Designing a minibinder against a glutamyl-tRNA amidotransferase

How does a small protein hold on to a surface that is both greasy and charged? That was the problem posed by a mostly helical site on a glutamyl-tRNA amidotransferase from Actinomycetota, where methionine, leucine, isoleucine and valine lie among arginines and lysines. Covering hydrocarbon is generally favorable, but taking water away from a charge has a cost. All the structures and binding effects described here were computed, and none was measured.

The target sequence, possibly a single domain of the enzyme, was: MGLLEQIRADLTAAMRSKDKLVISTLRSVVAAVQEAEVAGASATTLDDEQVEKVIAAQAKRRVEAAEAFDQGGRTEKAADERAELKILESYLPEQLDPDALTEIIERILTEGGFATMADMGQAMKAINAEVAGKAEGRLIAELVKSRLS

The starting binder, 92 residues long, was: MSSEEKFRKLLRKFREKIKELKNEELREAMLDALDKKGEEVLAQHESLSLEEMLALVFESLTFIHARLAPDDEDGKKFADDLIEIAFEIERQ

The predicted pose of the binder on its target:
Amino acid sequence: MGLLEQIRADLTAAMRSKDKLVISTLRSVVAAVQEAEVAGASATTLDDEQVEKVIAAQAKRRVEAAEAFDQGGRTEKAADERAELKILESYLPEQLDPDALTEIIERILTEGGFATMADMGQAMKAINAEVAGKAEGRLIAELVKSRLS
Amino acid sequence: MSSEEKFRKLLRKFREKIKELKNEELREAMLDALDKKGEEVLAQHESLSLEEMLALVFESLTFIHARLAPDDEDGKKFADDLIEIAFEIERQ
């Protein structure tokens, strides 16, 4: 079952259980996916990786909104945003903390003998094979570049 | 009341609620989406639960709202009102 299909099933289940928080969260995800599917020159169906990116963007919006509500003294609304964030995060791979990611990168660079920028492509391929979806690609690339001098 | 009858009643209630929207462009687009998606879903009613039918309609309405009124603070309240209508009809 694809990720979007799972989200739609969970939305239906939330309607059945009358869970307004889950309904509100997942309707926003489905709407954002539909928007992305029609944003290009022709309609397209998003694969699971693309759906994950939409979910991650939705989660980032909740973090920003919760922080803004807290700064404005709207603590109940901030809590609502964080509750939605938790739901969204349940659809994303568990993210590695920076120390764990660094340890994996250093191990793979050592084991593979990847020492210079000439090795960047092969190093990234090896690292992504182990950590794909558990860390942002830009962060991985920055950490690898810093180690390859 | 059958799932089909409940869904038809829900469509009527949603239509009444959408007609209350002051934004003419949004109102017209949502009424059109409700009618088209409602007919499409009704054609499949024997293979769908009431909750599945509701989810499909709600997805379509949410999409239209997000496109035409992305910063509408009243949009969350409007969506909550539609959800409460659906809960009331499911109890019947």

The binder met the site with its third helix, from E51 to F63, and with its fourth, notably I83, E84, F87 and E90. Each step made one replacement in the best design so far, which we will call the baseline.

In the first step, the binder carrying F87H formed a weaker predicted interaction than the baseline. F87 had rested against target K18, K20 and I23, whereas the histidine variant could not be placed with confidence. Histidine is smaller and more polar, and probably a poorer partner for an isoleucine and the hydrocarbon stems of two lysines.

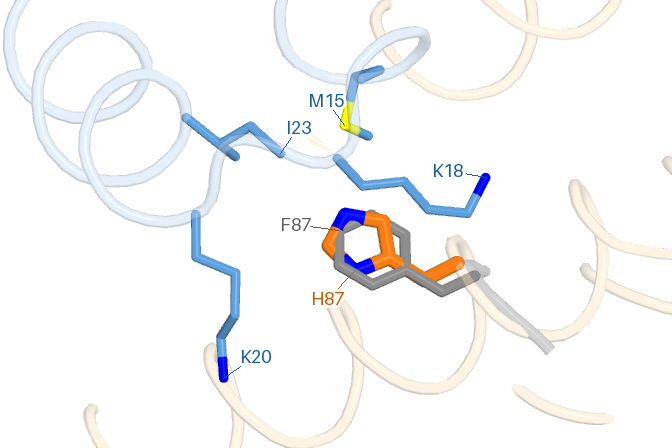
F87H laid onto the earlier pose, with the old side chain in gray, the new one in orange, and target M15, K18, K20 and I23 in blue. In every panel, a dashed line is a polar contact in that particular model; some don't hold up in repeat predictions, and the text doesn't count them.

With F87W, predicted affinity diminished relative to the baseline. Again, an uncertain placement took the place of the contacts with target K18, K20 and I23. Tryptophan offers plenty of nonpolar surface, so size and shape presumably mattered here too. Phenylalanine stayed.

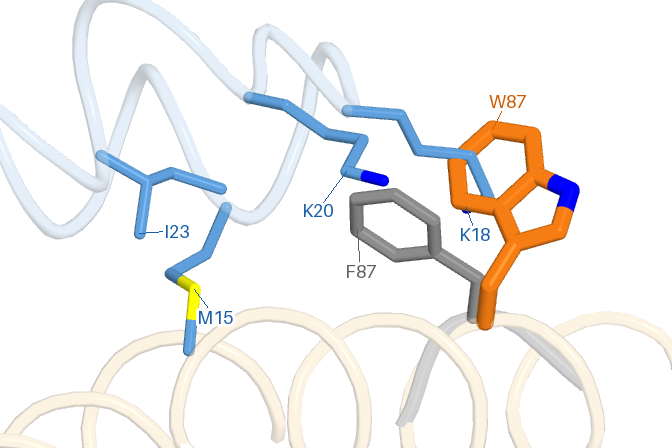
F87W laid onto the earlier pose, beside target M15, K18, K20 and I23.

What happened with F63Y was that predicted binding stayed about level. Both rings lay against target Q34 and E35, so the added hydroxyl seemed tolerated in this polar neighborhood without bringing anything new. The baseline was unchanged.

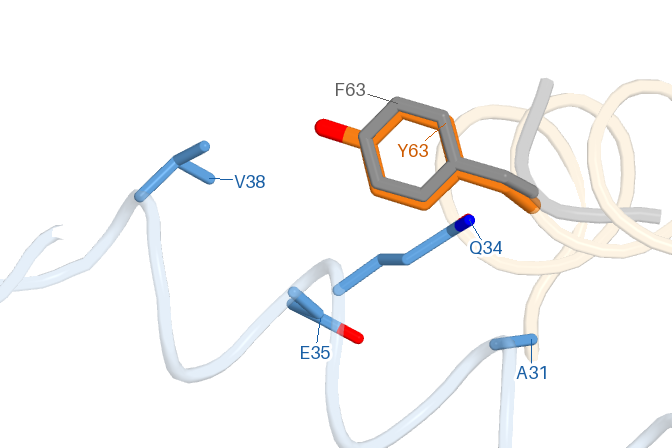
F63Y with target A31, Q34, E35 and V38.

Taken on its own, F58Q appeared to disfavor binding in the model. From the third helix, F58 had touched target M15, I23 and R27, while the glutamine variant had no reliable placement. A flexible, polar amide was probably a poor substitute for a broad ring over that hydrocarbon, and it was dropped.

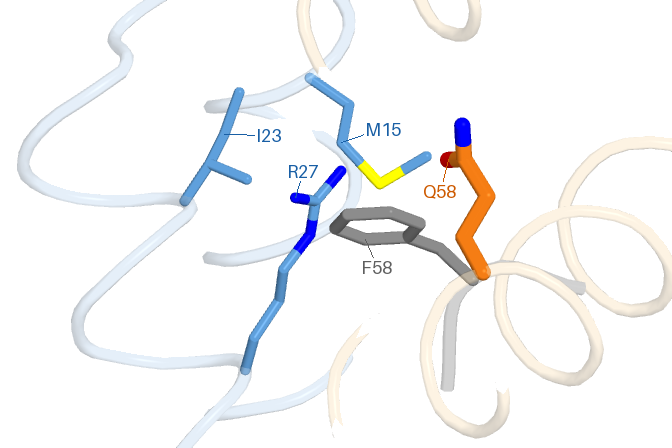
F58Q with target M15, I23 and R27.

E90M came out as strongly affinity-enhancing in the prediction, and it became the baseline. On the fourth helix, E90 had formed a salt bridge with target K18, and methionine instead nestled against that same lysine. Elsewhere, binder L54 met target M15, binder T62 hydrogen-bonded to target R27, and binder D80 reached target K20. An exposed salt bridge often earns little because water competes for both partners, so nonpolar contact may have seated the binder better.

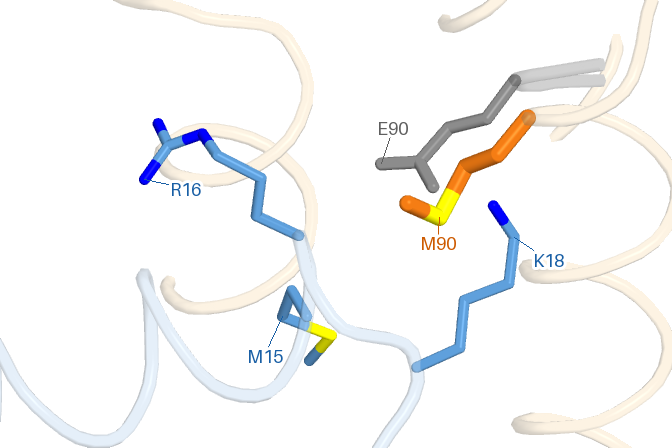
E90M with target M15, R16 and K18.

With T62Y swapped in, the design ended up a weaker predicted binder, and threonine stayed. Tyrosine kept contact with target R27 and A31 and added S28, but gave up the hydrogen bond to R27. Binder E59 also left target L11, and a salt bridge from binder K76 to target E84 gave way to one from binder E73 to target K77. A compact polar partner may have suited R27 better than a bulky ring.

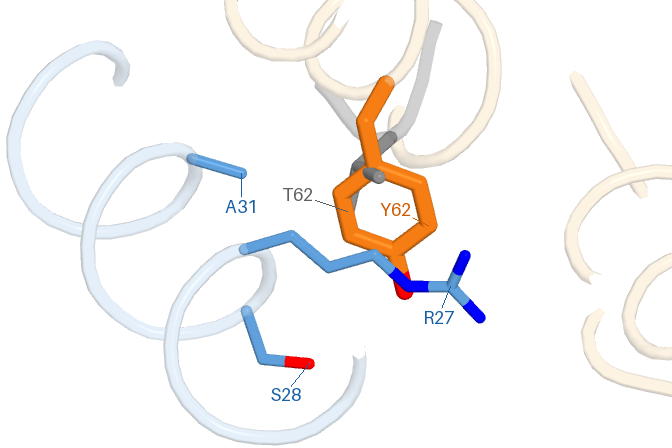
T62Y with target R27, S28 and A31.

Carrying E59D, the binder formed a far weaker modelled interaction than the baseline. E59 had made a salt bridge with target R8 while lying against L11 and V30; with aspartate, no dependable arrangement emerged. The charge was the same and the chain just one methylene shorter, which suggested that reach mattered. Glutamate was kept.

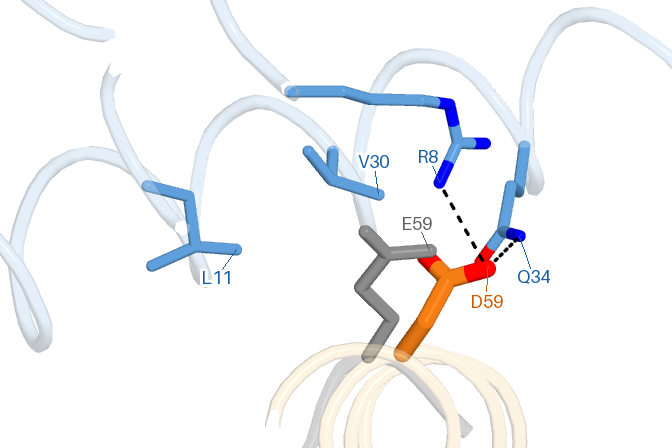
E59D with target R8, L11, V30 and Q34.

For F87R, computed affinity fell below the baseline. The binder adopted a different pose, in which arginine had no lasting contact with the target. A positive charge was plausibly unwelcome where phenylalanine had sat among target K18, K20 and I23. Together with histidine and tryptophan, this pointed to a preference for a medium-sized nonpolar ring, and F87 remained.

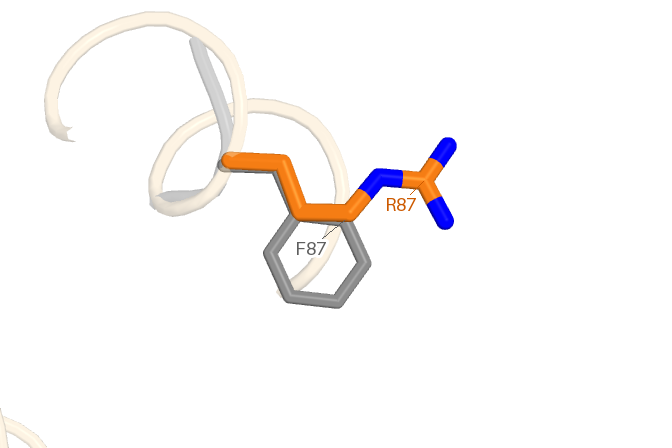
F87R, with the old binder laid onto the new pose and no target residue near enough to draw.

What happened with L82S was that predicted binding went up. Leucine, on the fourth helix, had made no consistent contact with the target, but serine hydrogen-bonded to target R27. That arginine also gained a hydrogen bond from the backbone of binder A79 and a contact with binder I83, while binder F58 touched target I23.

In exchange, binder T62 lost its hydrogen bond to R27, binder D80 left target K20, and binder K76 lost its bridge to target E84. The small hydroxyl side chain may have let the arginine settle against the fourth helix. L82S joined E90M in the baseline.

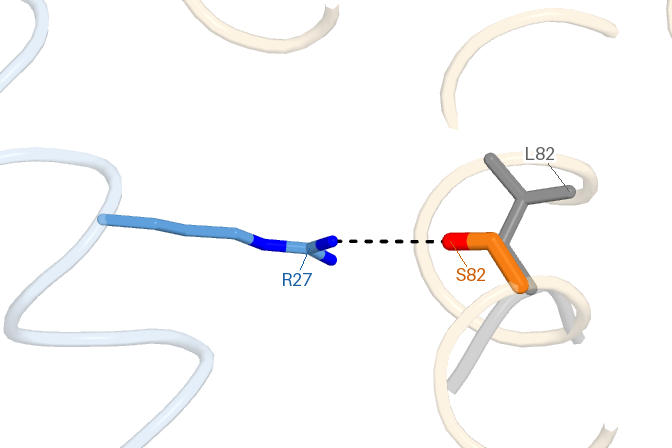
L82S with target R27.

By itself, E59Y appeared to work against modelled binding and was set aside. Tyrosine still touched target R8 and V30, and reached L11, but it could not supply the salt bridge to R8. Binder E52 and A55 also lost touch with target T12 and L11, respectively. Aspartate had offered charge without length and tyrosine length without charge, so the position seemed to need both.

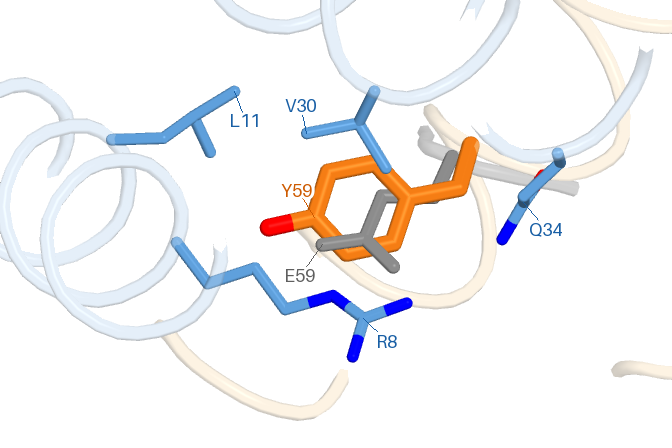
E59Y with target R8, L11, V30 and Q34.

The prediction marked T62D as affinity-enhancing, and it was carried forward. Threonine had by now only rested against target R27 and A31; aspartate let go of A31 and formed a salt bridge with R27. Binder F63 gained contact with target V38, and binder E84 settled against target K20, while contacts from binder E52, A55 and F58 to target T12, L11 and I23, respectively, fell away. A short carboxylate likely gave the arginine the charge partner that neither threonine nor tyrosine could provide.

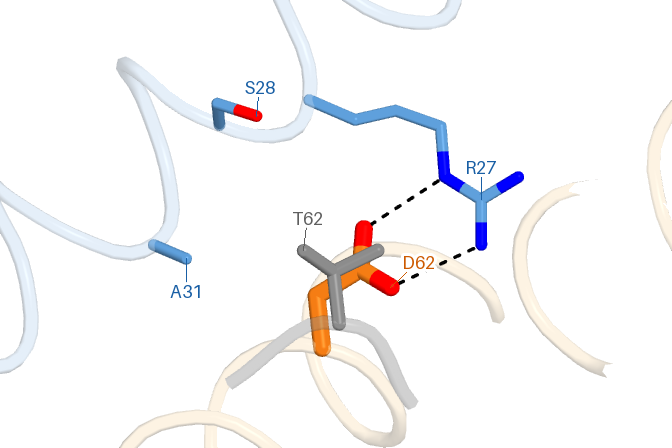
T62D with target R27, S28 and A31.

With E84D in the binder, the design was expected to bind much like the baseline. Aspartate preserved the salt bridge to target K20, though it lost glutamate's packing against that lysine. In contrast to position 59, charge alone seemed sufficient here. The baseline kept glutamate.

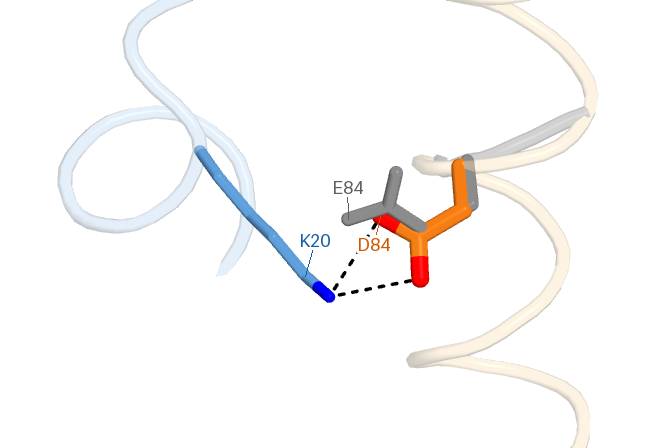
Binder E84D with target K20.

Carrying R91D, the binder formed a predicted interaction that roughly matched the baseline. Arginine had only grazed target K18, whereas aspartate made a salt bridge to it. So near the end of the binder chain, the new pair may have been too exposed to add much, and it was not adopted.

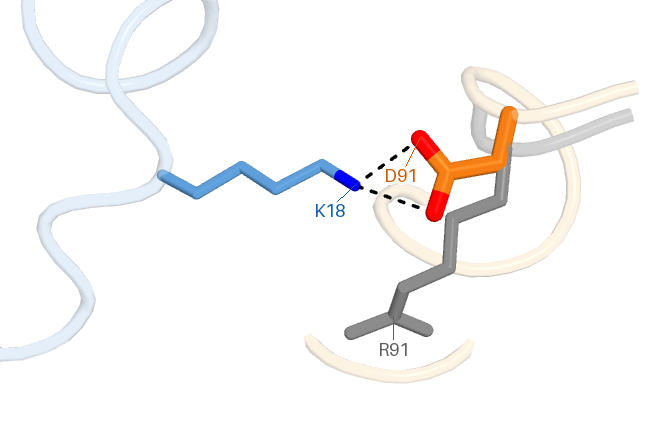
R91D with target K18.

With E52H, predicted affinity dropped far below the baseline. Glutamate and histidine alike only brushed target T12, so the contacts did not explain the loss. Removing a negative charge near a positively charged site might have contributed, but that is conjecture. E52 stayed.

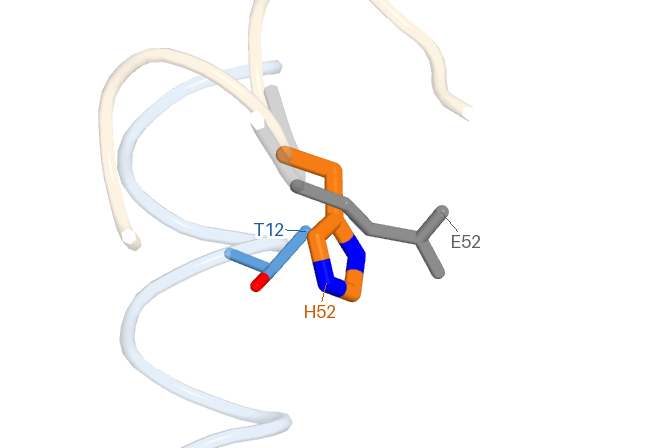
E52H with target T12.

With A66L, computed binding more or less stayed put. Alanine had touched target E35, and leucine extended to A31 as well. The added surface apparently brought no net benefit, and alanine was retained.

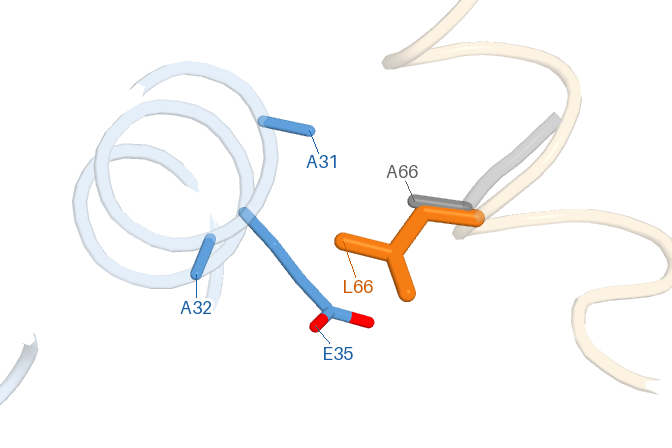
A66L with target A31, A32 and E35.

The best design overall carried E90M/L82S/T62D and was predicted to bind far better than the start. Its interface was modelled with confidence, with binder M90 now lying against target M15.

Its sequence was: MSSEEKFRKLLRKFREKIKELKNEELREAMLDALDKKGEEVLAQHESLSLEEMLALVFESLDFIHARLAPDDEDGKKFADDSIEIAFEIMRQ

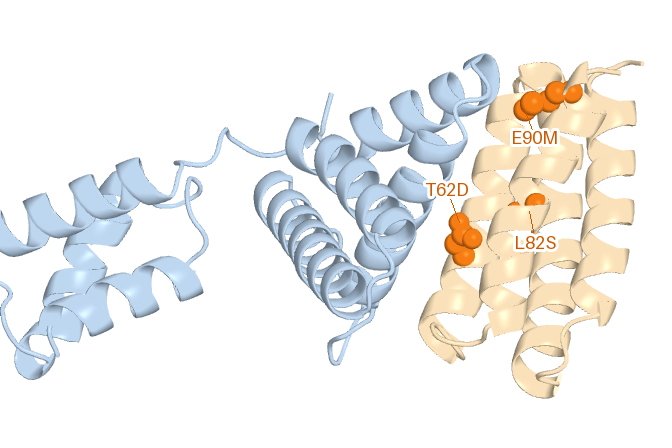
The whole final complex, with the target in pale blue, the binder in pale orange, and side chains that differ from the start as orange spheres.

So what did this target want? The predictions favored nonpolar cover for the patch around target M15 and I23, with phenylalanine at binder positions 58 and 87 and methionine at 90. For target R27, they favored small polar partners, aspartate at binder position 62 and serine at 82. For target R8, they favored the reach and charge of glutamate at binder position 59, whereas either acid at 84 served target K20. Glutamate was also preferred at binder position 52, for reasons that remained unclear.

The binder tolerated F63Y, A66L and R91D without predicted gain. What the predictions argued against was histidine, tryptophan or arginine at 87, glutamine at 58, a bulky ring at 62, a shortened acid or an uncharged ring at 59, and histidine at 52.